# A helical minibinder against a Kitasatospora DUF503 protein

The surface this binder covered was a stretch of β-sheet and its neighboring loops on a DUF503 domain-containing protein from Kitasatospora. Valines and leucines made much of it hydrophobic, with charged side chains among them. The binder, 71 residues long, laid two helices across it.

The target sequence: MNARYVVAVQLTGPPARDRNPHPATVVDLLWAHATTADRLDHVRAPALVTADELELVVLLRAESASDAARTAEGLFSRATRSPALSGWHTAALSVLPLATLDS

The starting binder: SEEIERAFEESFERAARAFLRFNRELRAFEEGGEDALEELLEAERAFMRNKREFERRLRAYLEDQERRRRQ

Predicted starting complex, target first:
């Protein structure tokens, strides 16, 4: 039985870059590295890159908040191995529990 | 339906933005102390409103998917 979780992920990149990856490119990379086991439903990059930071939010199904965090960490770890994200890595991760969908 | 999907997508975007803002304001409050409290409380209220709206839209989206599957 899976619940849905929103996971916010902050990526930190190398300092003093001329060009940062476009958020849409990062979203595409996340989908490219996602597996069916990740149960990834949605990805958004609503916070634009400022200096060496990029924030993304994913919606996924998981057995618990801990499982959601672990899944997101794995997905982002795989995606940041791409040359397009050379030097970028996960700096912080926050899981937002959603109410059981009773409304 | 396309309208239900659009509402779901838009509410997710708004909830995501509000969640990130709330996290930033919480960090600012923890570092800067009481001077940032009003901004944190405003960010929290906005976040909770958007989270509740997203939860409603997610439910509608899931119900719509179920109805379409049964057709």
């Amino acid at each position: 039985m899976n619940a849905r979780y929103v996971v916010a992920v902050q990526l930190t990149g190398p300092p003093a870059r001329d060009r940062n990856p476009h958020p849409a490119t990062v979203v595409d990379l996340l989908w490219a590295h996602a597996t069916t086991a990740d149960r990834l439903d949605h990805v958004r990059a609503p916070a634009l890159v400022t200096a060496d930071e990029l924030e993304l939010v994913v919606l996924l199904r998981a057995e618990s908040a801990s499982d959601a965090a672990r899944t997101a960490e794995g997905l982002f770890s795989r995606a940041t191995r791409s040359p397009a994200l050379s030097g970028w890595h996960t700096a912080a991760l926050s899981v937002l529990p959603l109410a059981t969908l009773d409304s | 339906s396309e309208e239900i999907e659009r509402a779901f997508e838009e509410s997710f975007e708004r909830a995501a933005r509000a969640f990130l803002r709330f996290n930033r304001e919480l960090r600012a409050f923890e570092e800067g102390g009481e001077d940032a409290l009003e901004e944190l409380l405003e960010a929290e209220r906005a976040f909770m409103r958007n989270k509740r709206e997203f939860e409603r839209r997610l439910r509608a989206y899931l119900e719509d998917q179920e109805r379409r599957r049964r057709q």

Nothing here was tested at the bench: every structure and every effect on binding came from a model. Each design made one substitution in the best binder so far, which we will call the reference.

## 1. A16N

We begin in the binder's first helix, where A16 rested against target V57. The binder was changed by A16N, and the predicted consequence was severely impaired binding. No reliable pose emerged. A larger, polar side chain probably fitted poorly against the valine.

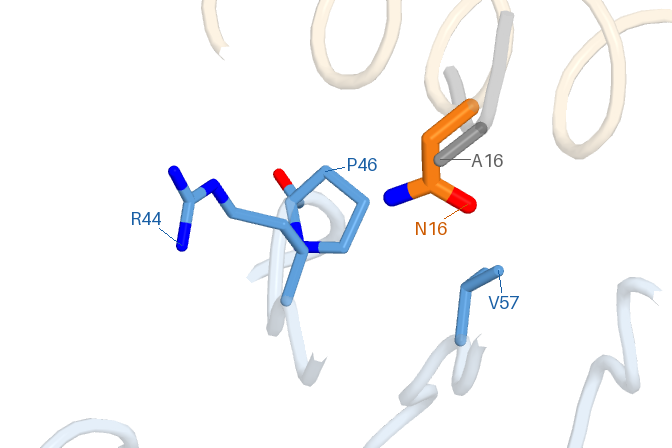
A16N laid onto the earlier pose near target R44, P46 and V57, with the old side chain gray, the new one orange and target residues blue. These views use one predicted model apiece and draw its polar contacts as dashes; the text follows the consensus of the predictions, so the two can differ.

## 2. L20Q

One turn along, binder L20 packed against target P46, E55 and V57. Were the binder to take on L20Q, the model said, it would lose binding strength. The complex could not be placed with confidence, but glutamine was presumably a poor replacement for leucine's nonpolar cover over the proline and valine.

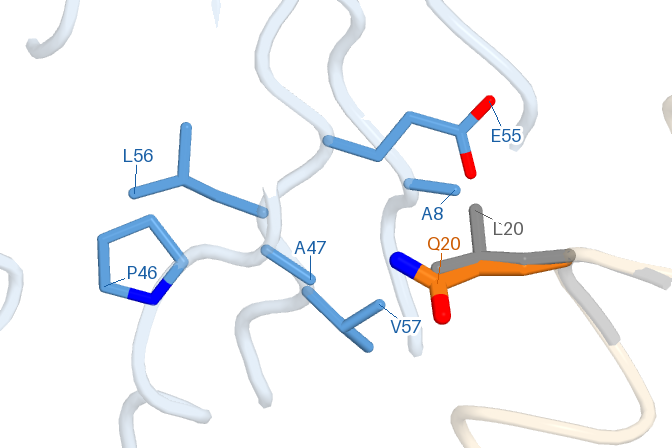
L20Q beside target P46, E55 and V57.

## 3. E13M

Binder E13 formed a salt bridge with target R44. With E13M under evaluation, the result was a much tighter predicted binder than the reference. Methionine packed against R44 and P46, while binder A16 reached P46 and binder N23 hydrogen-bonded to target S94. An arginine has a hydrocarbon stem as well as a charge, and covering that stem and the proline was apparently worth more than the ion pair. E13M was carried forward.

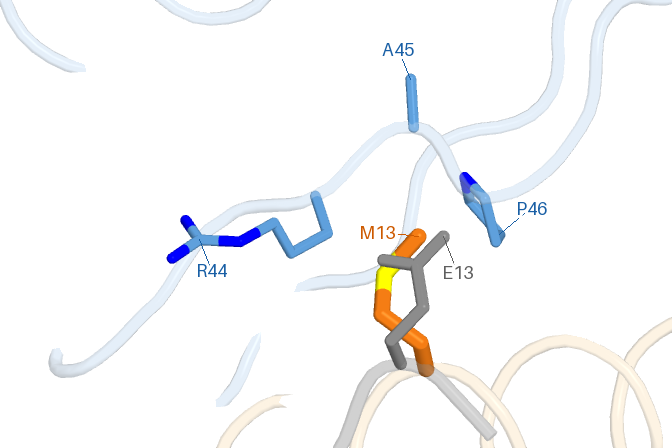
E13M with target R44, A45 and P46.

## 4. E55D

On the second helix, the binder's E55 lay against target A99 and hydrogen-bonded to its backbone. If E55D went ahead, the reference was expected to remain by far the better binder. The variant had no dependable pose. Aspartate keeps the charge but is one carbon shorter, so it may have fallen short of the backbone.

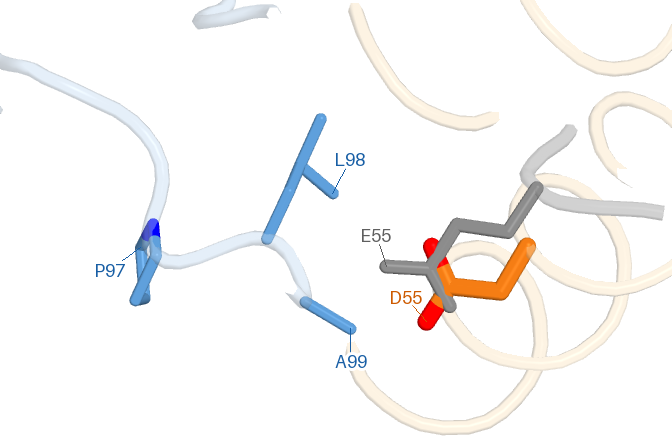
E55D next to target P97, L98 and A99.

## 5. R59E

Binder R59 leaned on target L101. The charge reversal R59E was assessed for its effect on binding, and the computed verdict was neutral. Glutamate touched L101 too, suggesting that charge mattered little here. The reference kept its arginine.

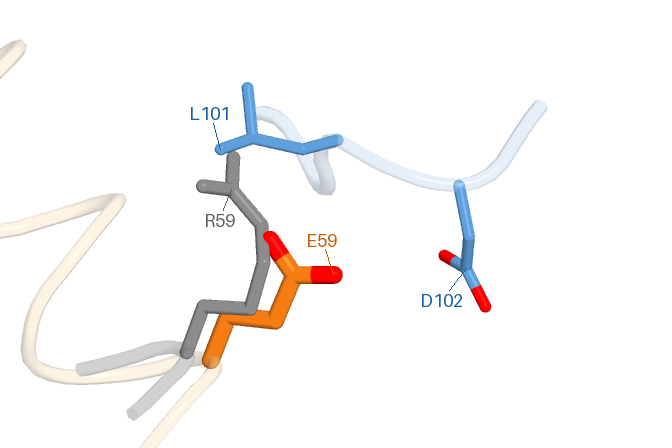
R59E near target L101 and D102.

## 6. F8I

Back on the first helix, binder F8 packed against target H42 and L59. Predicted engagement of the target by the F8I variant fell sharply, and the model settled on no convincing pose. Isoleucine is hydrophobic too, but it probably lacked the reach and flat face of the ring.

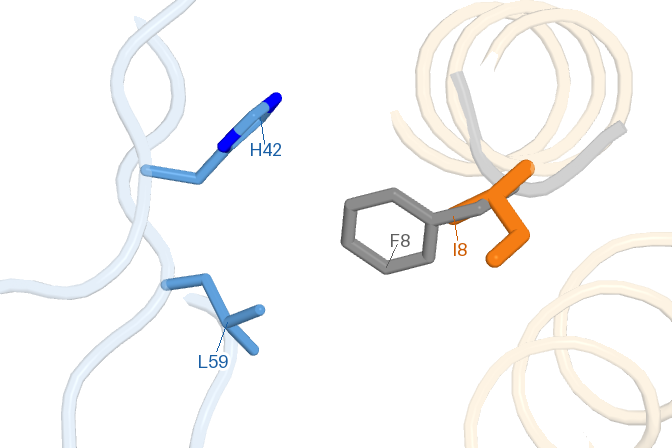
F8I overlaid on the earlier pose, with target H42 and L59.

## 7. E9N

Next door, binder E9 hydrogen-bonded to target H42 and formed a salt bridge with R44. We then come to E9N, from which followed a large predicted impairment. Asparagine kept only a hydrogen bond to R44. Binder L20 gained target A8, but binder A16 lost P46 and binder E55 lost its packing on A99. The shorter, neutral side chain seemed unable to hold the histidine and arginine together.

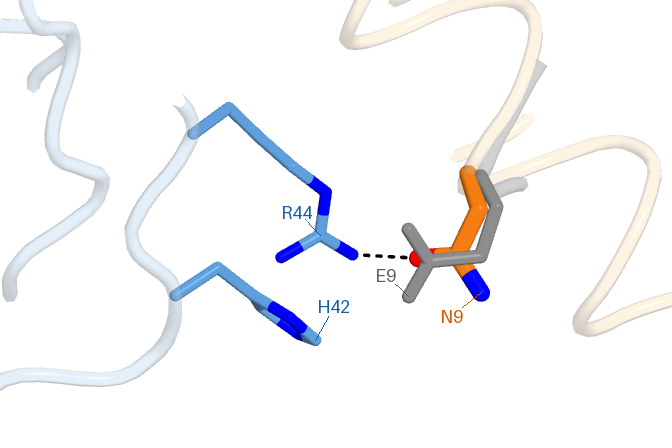
E9N facing target H42 and R44.

## 8. K51Y

Binder K51, on the second helix, lay against target L96. Giving the binder K51Y meant, in the model, a heavy loss of binding. Yet tyrosine packed on L96 and L98 and hydrogen-bonded to the backbone of P97 and A99. Elsewhere, binder R27 gained a hydrogen bond to target Q10, while N23 lost its bond to S94. These contacts did not explain the outcome.

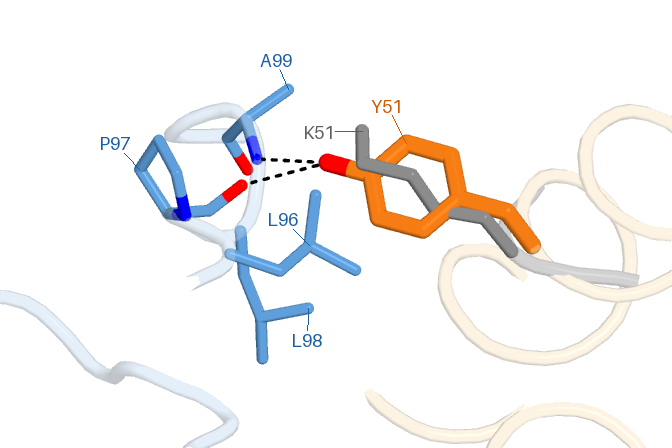
K51Y alongside target L96, P97, L98 and A99.

## 9. K51E

The same lysine, on target L96, was next replaced in K51E, and the resulting binder was predicted to be much looser than the reference. Glutamate touched L98 instead of L96, and binder A16 lost target P46. With tyrosine also faring badly, the position may have needed lysine's long, flexible chain, its positive charge, or both.

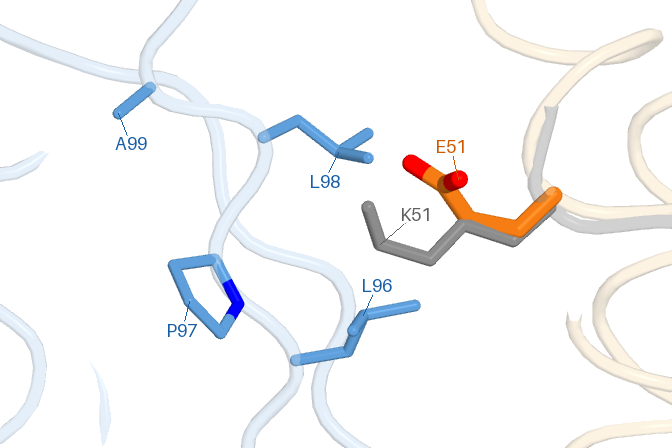
K51E against the target stretch from L96 to A99.

## 10. R24Q

Binder R24 formed a salt bridge with the target's E55. With R24Q in place, the reference was expected to win by a wide margin. Glutamine only grazed that glutamate, and binder R27 took over the salt bridge. Evidently a positive charge arriving from a turn away was not an equal replacement.

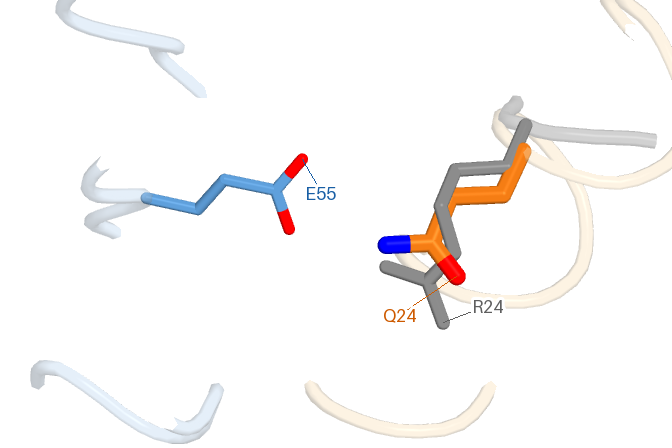
R24Q opposite target E55.

## 11. R59F

We return to binder R59 and its contact with target L101. R59F was evaluated, and the predicted effect on binding was neutral. The ring spread over target A99, T100 and L101, while binder N23 lost its hydrogen bond to S94. With positive, negative and aromatic side chains all comparable, this position appeared to contribute little, and arginine stayed.

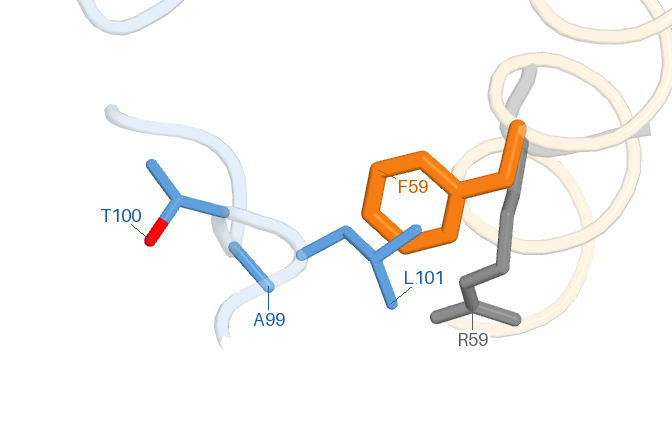
R59F with target A99, T100 and L101.

## 12. Y61R

Binder Y61, late in the second helix, had no lasting contact with the target. Modelled engagement by the Y61R variant strengthened. Arginine formed a salt bridge with target D41, which likely accounted for the gain. The bond from binder N23 to target S94 disappeared again, so it was apparently dispensable. Y61R joined E13M in the reference.

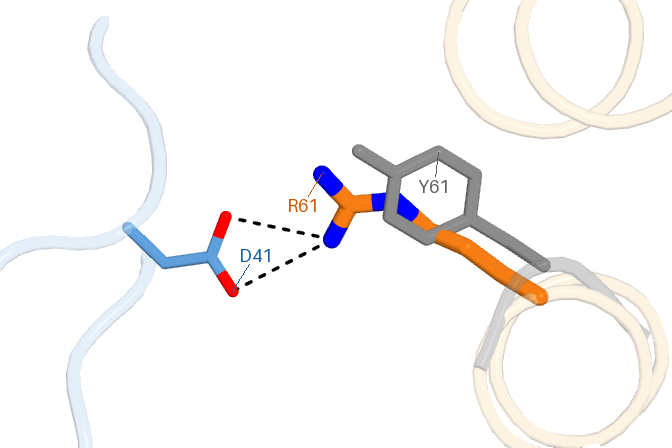
Y61R and target D41.

## 13. F47Q

Binder F47, earlier in that helix, packed against target L96. The substitution F47Q was made, and what followed was a steep drop in predicted binding. No trustworthy pose was found. A polar amide was probably a poor partner for the leucine.

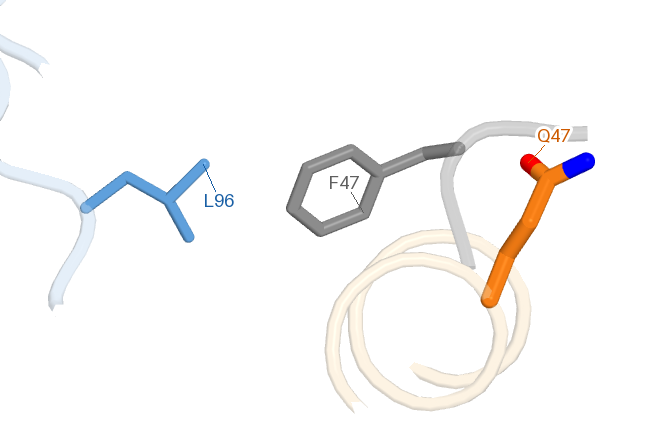
F47Q superimposed on the earlier pose, beside target L96.

## 14. F47L

Were that same phenylalanine on target L96 to undergo F47L, the model indicated, binding would improve. Leucine kept the L96 contact, while binder F19 added target V95 and binder K51 added L98. Taken with the glutamine result, this suggested a need for a nonpolar side chain, with the smaller one letting its neighbors settle closer. F47L entered the reference.

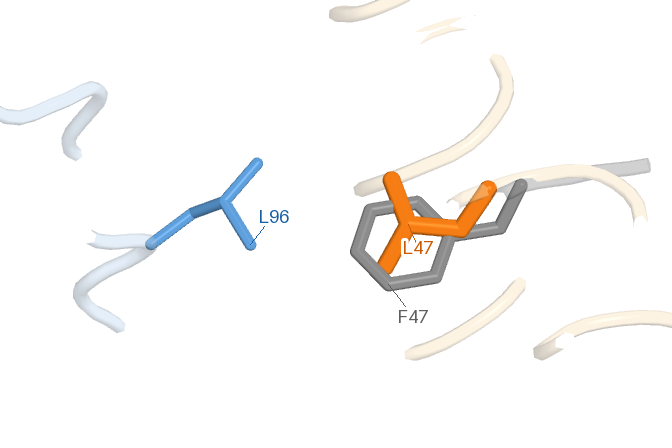
F47L next to target L96.

## 15. R27K

Binder R27, on the first helix, only brushed target Q10. When R27K was examined, the variant was predicted to bind about as tightly as the reference. Lysine made no persistent contact, but there had probably been little to lose. The substitution was not kept.

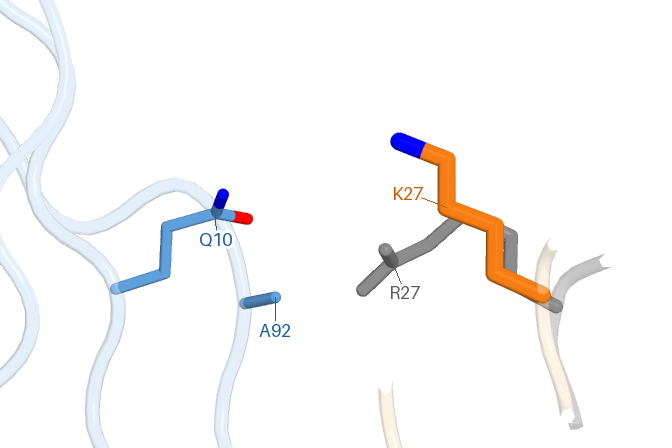
R27K near target Q10 and A92.

## 16. F12W

Binder F12 sat among target H42, R44, V57, V58 and L59. If F12W was introduced, the reference was expected to stay far ahead as a binder. Tryptophan kept those contacts and added V6, but binder F8 lost target L59 and the salt bridge from binder R61 to D41 broke. The larger ring may have wedged neighboring parts of the interface apart.

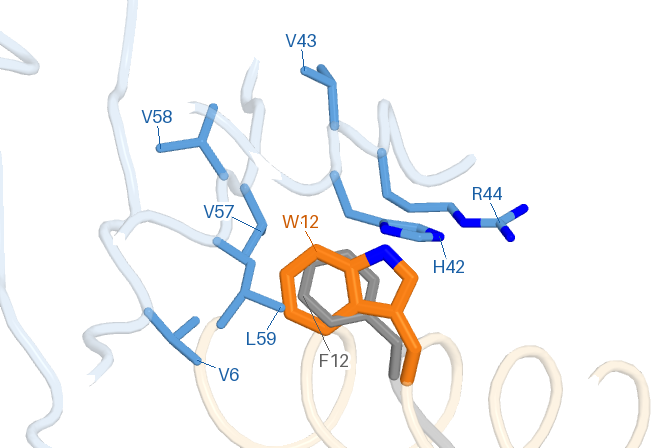
F12W among target V6, H42, R44, V57, V58 and L59.

## 17. E9P

Binder E9 still held its hydrogen bond to target H42 and its salt bridge to R44. E9P was assessed, and the predicted effect on binding was unfavorable. Proline scarcely reached either residue, and binder F8 lost target L59, although F12 gained V6. As with asparagine, losing the carboxylate was the likely cost. The contacts did not reveal why proline, usually awkward in a helix, was the milder change.

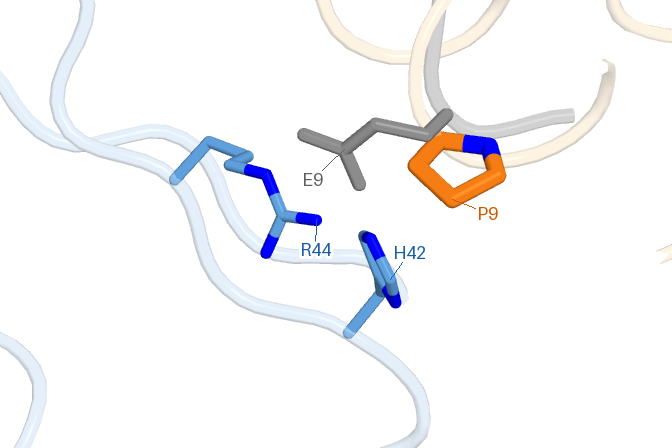
E9P beside target H42 and R44.

## What the predictions favored

The best design combined E13M, F47L and Y61R. It had a confidently modelled interface and was predicted to bind far better than the starting binder.

Its sequence: SEEIERAFEESFMRAARAFLRFNRELRAFEEGGEDALEELLEAERALMRNKREFERRLRARLEDQERRRRQ

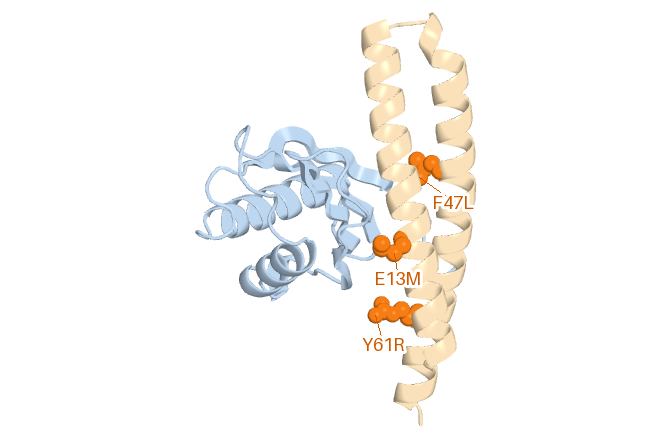
The final complex, with the target pale blue, the binder pale orange and the side chains that differ from the start shown as orange spheres.

At the center, the predictions favored nonpolar side chains of well-matched size. On the binder, that meant phenylalanine at 8 and 12 over target H42 and L59, methionine at 13 on R44 and P46, alanine at 16 and leucine at 20 against V57, and leucine at 47 on L96. Binder F19, F54, L58 and L62 also packed on the target but were never varied.

Around that center, they favored long, charged side chains: binder E9 for target H42 and R44, R24 for target E55, R61 for target D41, K51 along target L96 and L98, and binder E55 for the backbone of A99. Binder positions 27 and 59 tolerated the changes tried.

What the predictions advised against was putting polar amides on the hydrophobic patches, swapping the rings at 8 and 12 for smaller or larger side chains respectively, and shortening or neutralizing the charged residues at binder positions 9, 24, 51 and 55. Extra contacts alone were no guide: this target appeared to want side chains that fitted without displacing their neighbors.